Client: The target is a peptidylprolyl isomerase from Pantoea: MNQSDVLKMELESGTVTIQLFSDLAPRHVERIKALVQAGFYEGMPFARVMKDFMVQTGDPVKVSRAGHWRLPVLDAEFSSLPFERGTVGMARSKHPNSATHQFFITTSRAKYLDQKYTVFGKVADGMQFVEQLHYGEHETGAVANPEKIKRLILA

The starting minibinder is: MSREELLSLIPPDVDPEEKLEDLARMVEAAIEGRKDEANEILMELANDVDDPMQFILKVMKRFDKYLRQ

Predicted structure:
């Protein structure tokens, strides 16, 4: 079995290639790979899209999967990598050791996230397709009819 | 900006009196062009609320032009 550090994420508009950083965030990368291989992200909506900030996906409640995918929280794996256009980070609550399933992709420089969220990858190709995702409500980022991940695989 | 406007940015899960002074410092730094200081305070505030990303969005929508530059 090929254990690559590259994901291919198929969206309606095109394919996004994500380079994973297994050296910097090994437990997060392991979690993401496991969820990808189990099909967790297939059909998962980008239900929170904040214009000029970030796009977020992976909420099992949005697909009625909350009871199927109980996972222990991950400890933070902060690094010196900045949150820039195309940086892939792990969502969490206010507790730094609270990540489970959700990730986001920043669409601009978000210095205030640096060393406050775990960076586990970057978009290596196809960022224009991430930027075409429908923006959510102006006040909340919530998307009424969100685009879904068609397929997410290890390359 | 008024005390009432600042209080409206603070989510209900935290004590607004505890956060008001820091939020005022963040806004002052942002308006005066001290972007690094303002963004650091923003994240310190965001780490105390239940949904940091929602809080950041709410603040950014009000002060975007001061924080991004």
């Amino acid at each position: 079995m090929n254990q690559s550090d590259v994901l291919k994420m198929e969206l309606e508009s095109g394919t996004v290639t994500i380079q994973l950083f297994s050296d910097l965030a090994p437990r997060h990368v392991e979690r993401i790979k496991a969820l990808v291989q189990a099909g967790f992200y297939e059909g998962m909506p980008f239900a929170r899209v904040m214009k000029d900030f970030m796009v977020q996906t992976g909420d099992p409640v949005k697909v009625s999967r909350a009871g199927h995918w109980r996972l222990p929280v991950l400890d933070a794996e902060f690094s010196s990598l900045p949150f820039e256009r195309g940086t892939v980070g792990m969502a969490r609550s206010k507790h730094p050791n609270s990540a489970t399933h959700q990730f986001f992709i920043t669409t601009s420089r978000a210095k205030y996230l640096d060393q406050k969220y775990t960076v586990f990858g970057k978009v290596a190709d196809g960022m224009q397709f991430v930027e075409q995702l429908h923006y959510g409500e102006h006040e909340t980022g919530a998307v009424a009819n969100p685009e879904k991940i068609k397929r997410l695989i290890l390359a | 900006m008024s005390r009432e406007e600042l209080l409206s940015l603070i989510p209900p899960d935290v004590d607004p009196e505890e956060k008001l002074e820091d939020l005022a410092r963040m806004v002052e730094a942002a308006i005066e062009g001290r972007k690094d200081e303002a963004n650091e305070i923003l994240m310190e505030l965001a780490n105390d609320v239940d949904d940091p990303m929602q809080f950041i969005l709410k603040v950014m929508k009000r002060f975007d032009k001061y924080l991004r530059q």

Consultant: The structures and binding effects I describe are computed by a prediction model, so treat them as plausible guesses rather than measurements.

Client: The first trial is N39D in the binder. What happens?

Consultant: Predicted binding is essentially unchanged. The edit adds a negative charge to helix 3, but the model cannot place the binder reliably with either residue. The starting design remains the baseline.

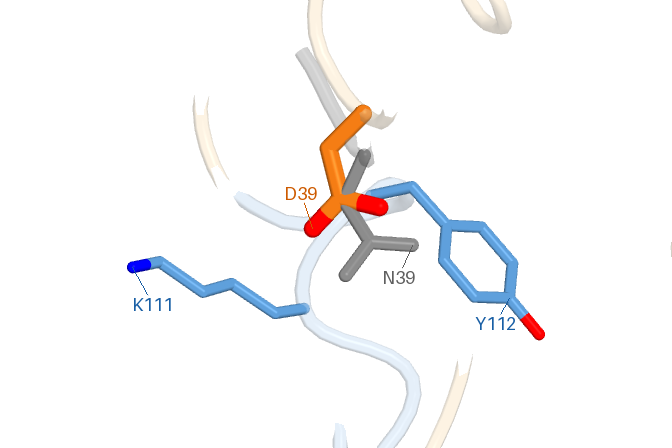
N39D near target K111 and Y112, with the old side chain in gray, the new one in orange and target residues in blue. Only one of the repeated predictions is pictured each time, with dashes for its possible hydrogen bonds; a bond that most other predictions lack is treated as absent in the text.

Client: What about D36S/L42V/D48E/P52R?

Consultant: It ranks worse and is dropped. Three edits lie in helix 3 and one in helix 4. With the binder's placement still uncertain, no contact explains the decline, and no single edit can be blamed.

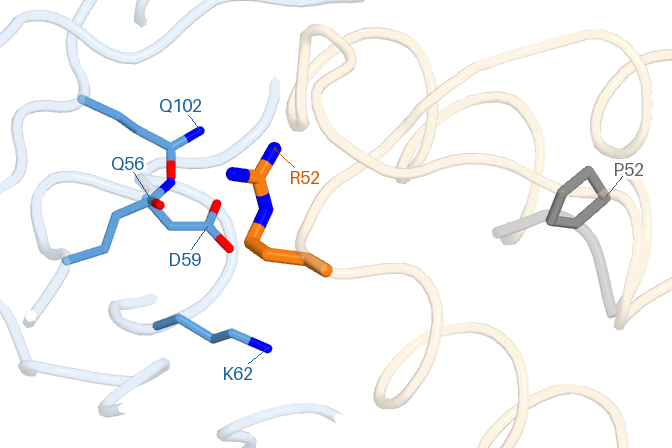
P52R with target Q56, D59, K62 and Q102, the old binder superimposed on the new pose.

Client: And K61E?

Consultant: It ranks about level with the baseline, which stays. Reversing this charge in helix 4 leaves the binder without a dependable position on the target.

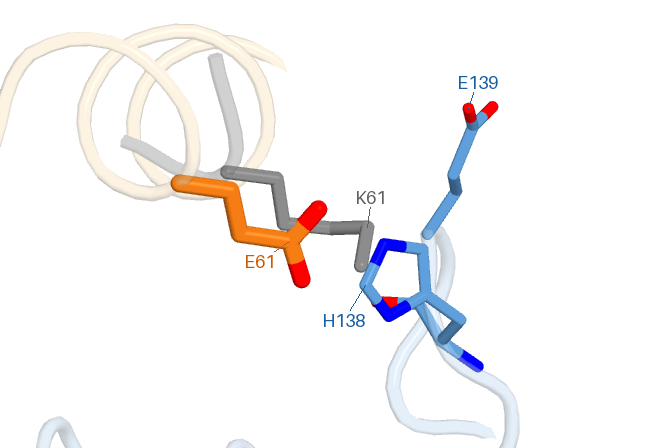
K61E beside target H138 and E139.

Client: How does N39P/M53Y/I56L/R68Q do?

Consultant: It underperforms in silico and is set aside. Proline could disturb helix 3, but two edits in helix 4 and one in the tail come with it, and there is no reliable interface from which to judge them.

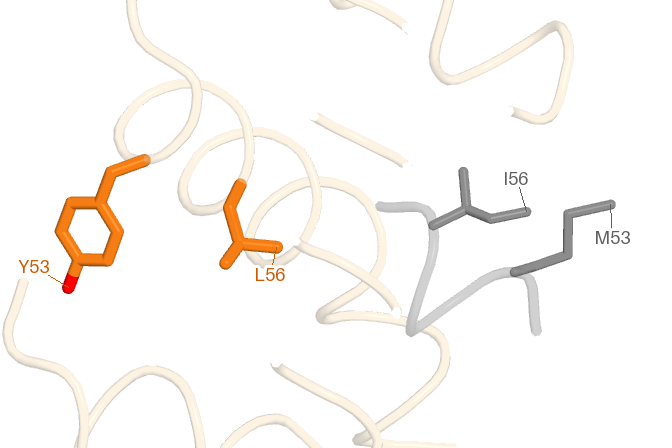
M53Y and I56L, the old binder superimposed on the new pose, with no target residue close enough to draw.

Client: What does L57F do?

Consultant: Predicted binding is greatly improved, and this becomes the baseline. The binder now settles into a definite pose, with F57 in helix 4 resting against target M50, F53, E139 and T140. The methionine and phenylalanine offer a hydrophobic surface, which the ring presumably fits better than leucine does.

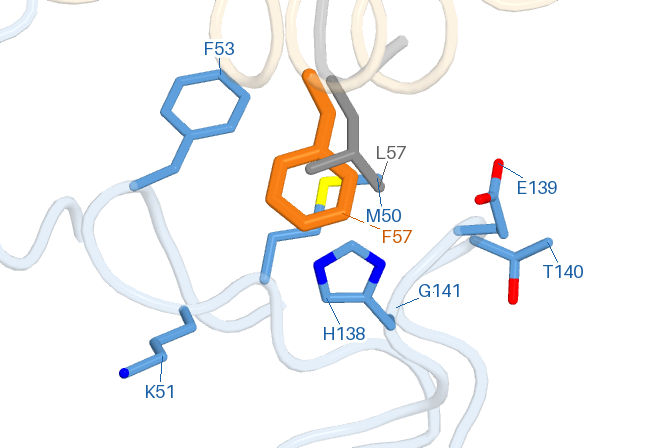
L57F among target M50, K51, F53, H138, E139, T140 and G141.

Client: What comes of Q54E?

Consultant: Predicted binding hardly moves, so the baseline stands. Binder Q54, in helix 4, lies against target T140 and hydrogen-bonds to the backbone of target E139. Glutamate keeps the first contact and loses the bond, which suggests the bond contributes little.

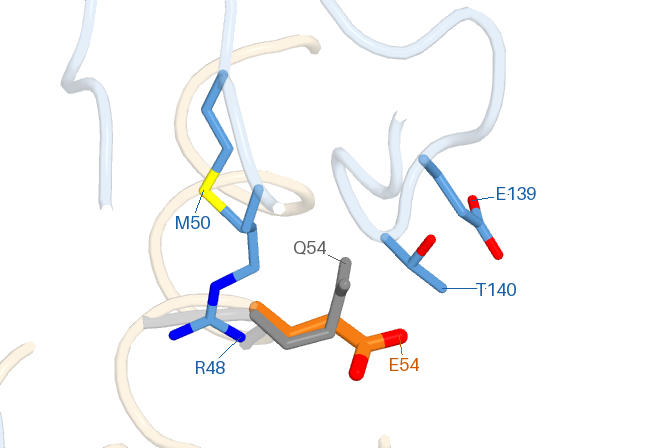
Q54E with target R48, M50, E139 and T140.

Client: And D48F?

Consultant: The modelled interaction is about as strong as before, and the edit is not kept. Both aspartate and phenylalanine only graze target K94 from helix 3. A large hydrophobic group probably gains little where it has so little surface to cover.

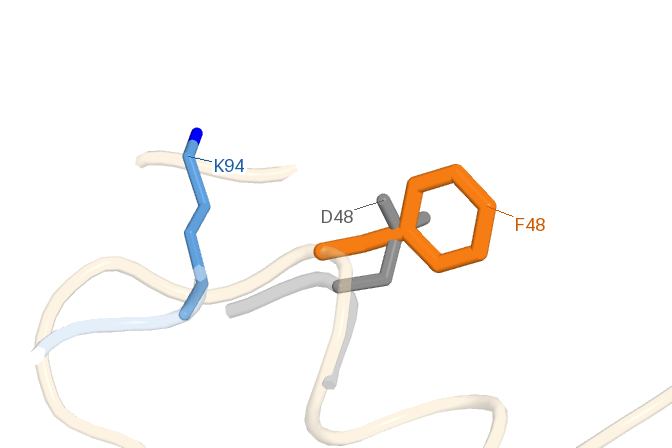
D48F near target K94.

Client: How does P52I fare?

Consultant: It ranks far worse, so proline stays. Binder P52 sits at the start of helix 4, against target K94, and with isoleucine the pose becomes unreliable. Proline restricts the backbone and often suits a helix's first turn, so it may hold this helix in position.

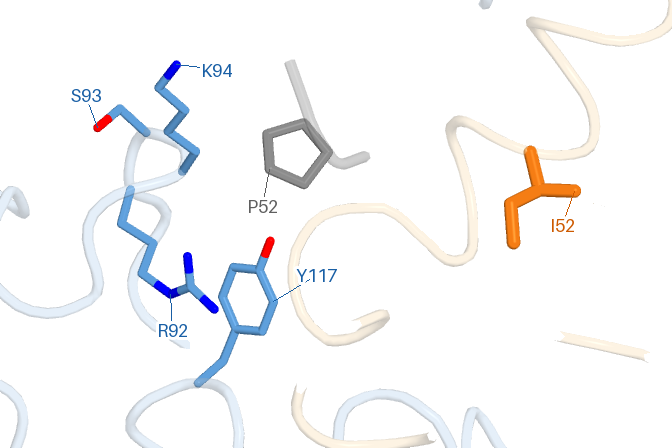
P52I with target R92, S93, K94 and Y117, the variant superimposed on the earlier design's pose.

Client: What about F57I?

Consultant: It outperforms the baseline in silico and replaces it. Isoleucine keeps target M50, F53 and T140, and trades E139 for R48. Binder K58 gains contact with target T140, and binder M60 and K61 with target M50. Meanwhile binder L42 and M53 lose target Y112 and L113 respectively, and binder Q54 loses its hydrogen bond.

The compact, branched side chain may let helix 4 seat more closely. Since leucine is the same size and gives no clear pose, shape seems to matter.

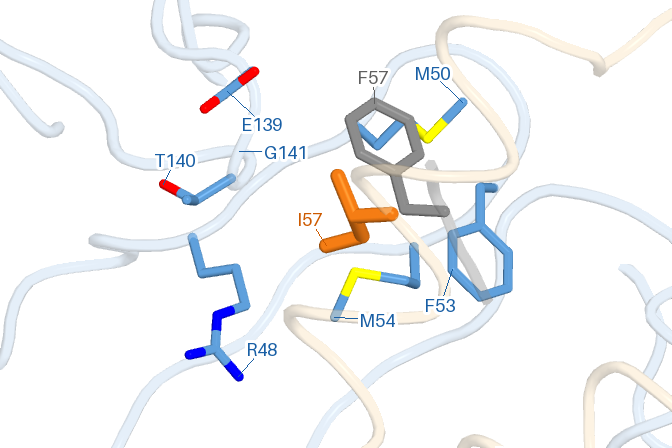
F57I among target R48, M50, F53, M54, E139, T140 and G141.

Client: And I57V?

Consultant: The modelled interaction gets much weaker, and I57 is retained. Valine is just one carbon smaller, yet the model no longer docks the binder with any certainty. That carbon probably helps fill the space between target R48, M50, F53 and T140.

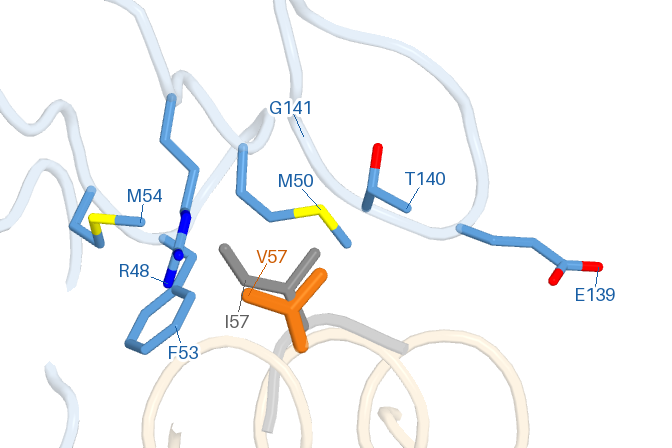
I57V with target R48, M50, F53, M54, E139, T140 and G141.

Client: What happens with M60K?

Consultant: It ranks about the same and is not adopted. Binder M60, in helix 4, touches target M50 and Y112. Lysine keeps both, reaches target F53 and hydrogen-bonds to Y112, its long carbon chain apparently standing in for methionine.

Binder M53 also regains target L113, and binder R62 forms a salt bridge with target E139. However, binder R68 loses its hold on target D52 and S108, so gains and losses may cancel.

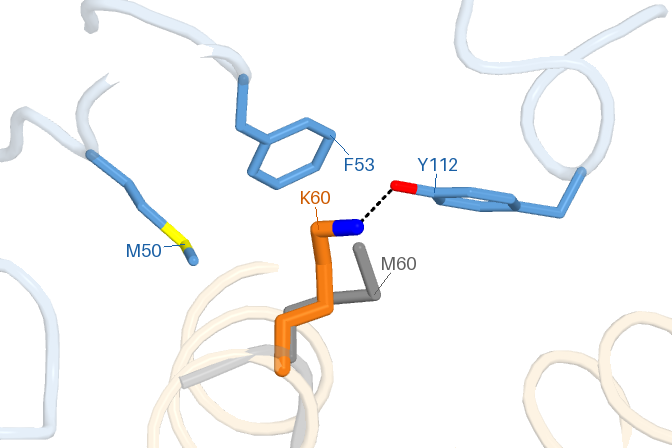
M60K beside target M50, F53 and Y112.

Client: How about K61L?

Consultant: That edit is expected to reduce affinity, so lysine stays. Leucine still touches target M50 and E139, but cannot make lysine's hydrogen bond to the backbone of target G136. A new salt bridge from binder R62 to target E139 does not compensate. I infer that this site suits a long side chain with a positive, hydrogen-bonding tip. The neutral K61E result comes from a binder with no settled pose, so it says little about this contact.

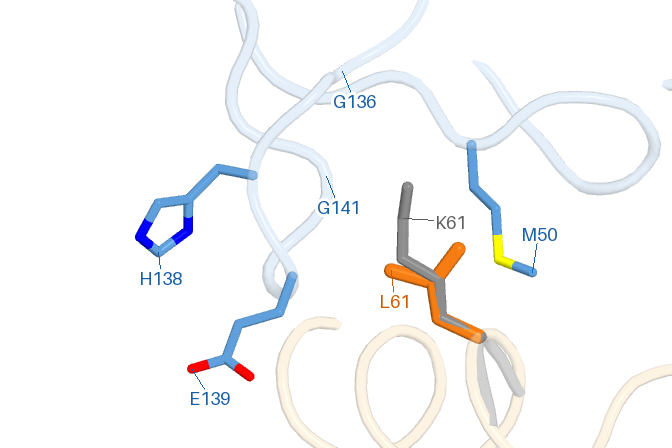
K61L with target M50, G136, H138, E139 and G141.

Client: And I56E?

Consultant: Predicted binding is sharply reduced, and the baseline holds. Binder I56, in helix 4, leans on target F53, whereas the glutamate variant has no trustworthy pose. Burying a carboxylate against an aromatic face is likely to be costly, because it gives up water without finding a partner.

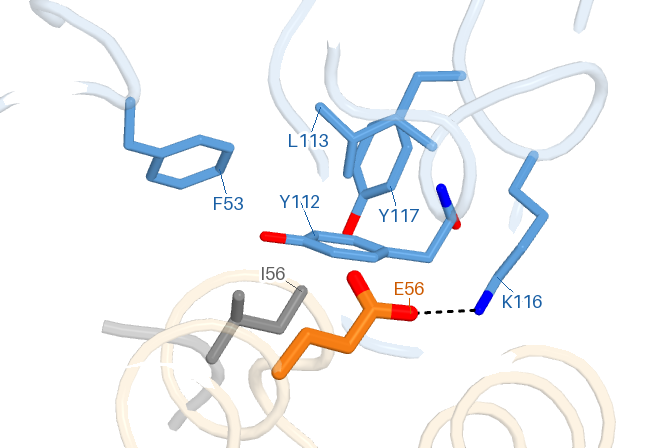
I56E with target F53, Y112, L113, K116 and Y117.

Client: What does I57E do?

Consultant: It ranks far below the baseline and is discarded. Isoleucine's contacts with target R48, M50, F53 and T140 give way to an uncertain placement. Although R48 could in principle pair with glutamate, the site appears to need a well-fitting nonpolar group.

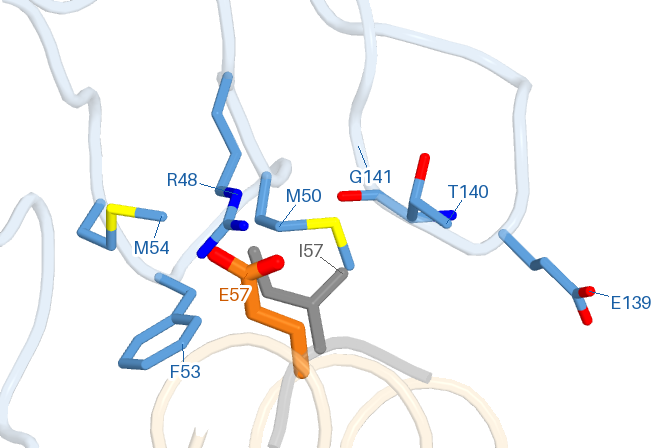
I57E among target R48, M50, F53, M54, E139, T140 and G141.

Client: What about K58R?

Consultant: No real change in affinity is predicted, and K58 remains. From helix 4, either residue forms a salt bridge with target E139, although arginine loses lysine's contact with target T140. Either positive side chain seems to serve.

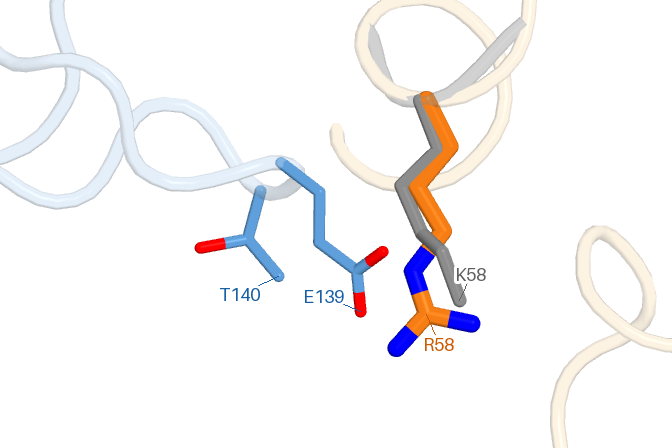
K58R beside target E139 and T140.

Client: How does D36G/L42M/N47L/Q54M do?

Consultant: The set is expected to enhance affinity and becomes the baseline. In helix 3, G36 gives up aspartate's faint touch on target K111, while M42 reaches target Y112, which leucine was missing. L47 exchanges asparagine's hydrogen bond to target R92 for contact with target K116. In helix 4, binder M54 lies against target T140, as glutamine did.

Binder K61 also gains a hydrogen bond to the backbone of target H138, and binder P52 loses contact with target K94. Extra nonpolar contact along helix 3 is a plausible reason for the gain, but no edit is isolated, so the credit belongs to the group.

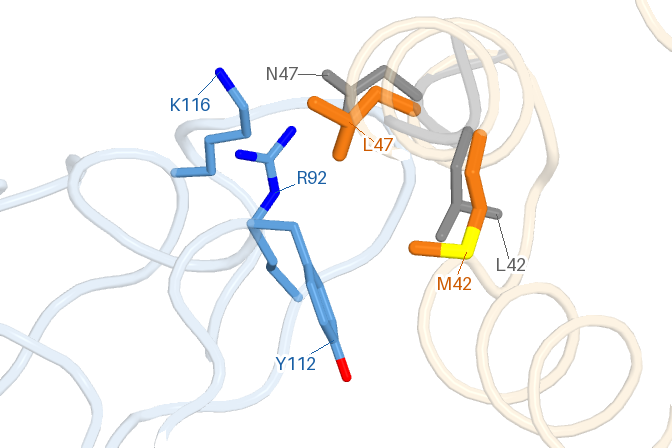
N47L and L42M with target R92, Y112 and K116.

Client: And M60K on this baseline?

Consultant: Predicted binding is again about unchanged, so methionine stays. M60 now touches only target M50. Lysine adds target F53 and Y112, with a hydrogen bond to the latter, and binder M53 picks up target L113. In exchange, binder K61 loses its hydrogen bond to target H138, and binder R68 loses those to target D52 and S108. It looks like another even trade.

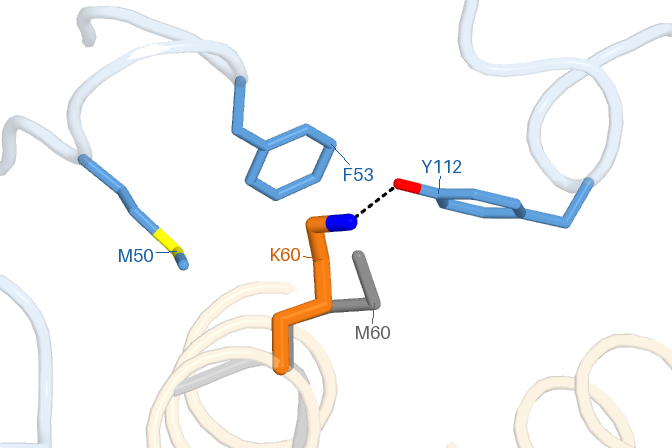
M60K with target M50, F53 and Y112.

Client: What comes of P52E?

Consultant: It underperforms badly in silico and is not kept. Proline rests against target S93 in this baseline, and with glutamate the model loses track of the pose. A hydrophobic and a charged replacement now give the same result, which points to proline's shape or backbone constraint.

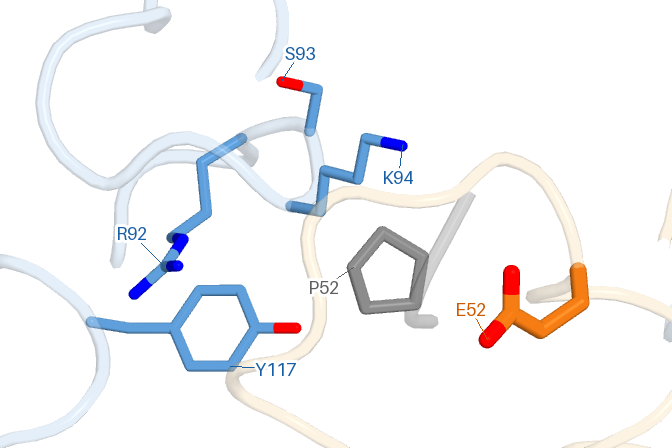
P52E with target R92, S93, K94 and Y117, the variant superimposed on the earlier design's pose.

Client: And D51E/I57V/M60F/K61A?

Consultant: The modelled interaction gets far weaker, so the baseline is unchanged. Binder E51, in the loop before helix 4, keeps aspartate's salt bridge with target R48, and binder F60 adds target F53 and Y112. But V57 loses target R48 and G141, while A61 loses target M50 and the hydrogen bonds to the G136 and H138 backbones. Binder R68 also loses its bond to target S108. The decline fits the earlier I57V and K61L results, though the blame cannot be divided among the edits.

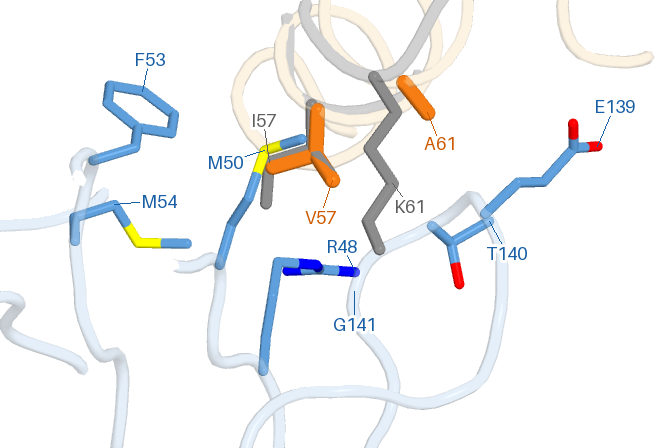
I57V and K61A with target R48, M50, F53, M54, E139, T140 and G141.

Client: Which design is best overall?

Consultant: The one carrying D36G/L42M/N47L/Q54M/L57I. It ranks far better than the start and has a confidently predicted interface: MSREELLSLIPPDVDPEEKLEDLARMVEAAIEGRKGEANEIMMELALDVDDPMMFIIKVMKRFDKYLRQ

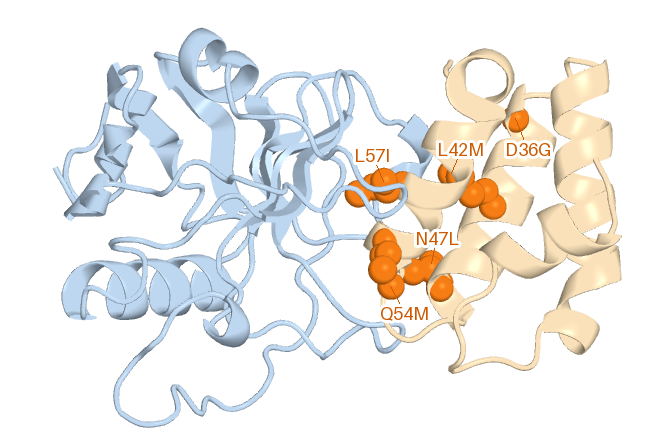
The final complex, with the target in pale blue, the binder in pale orange and side chains that differ from the start as orange spheres.

Client: So what does this target want from a binder?

Consultant: The predictions favor a helix laid across the hydrophobic patch at target M50 and F53. Binder position 57 anchors it, with isoleucine best and phenylalanine next. Binder I56 and M53 also cover target F53, and the latter extends to target M54, F104 and Y117. Proline is preferred at binder position 52, where the helix begins.

Around that core, the models favor lysine at binder position 61, reaching the backbone of target G136 and H138, and accept lysine or arginine at 58, beside target E139. Binder D50 and D51 form salt bridges with target K94 and R48 respectively, and binder R68 hydrogen-bonds to target D52 and S108, though their individual worth is untested. Binder M42, M43 and L47 give nonpolar cover to target Y112 and K116. Binder positions 48, 54 and 60 tolerate some variation.

The predictions argue against putting glutamate at binder positions 56 or 57, using leucine or valine at 57, replacing P52, or removing the charged tip of K61.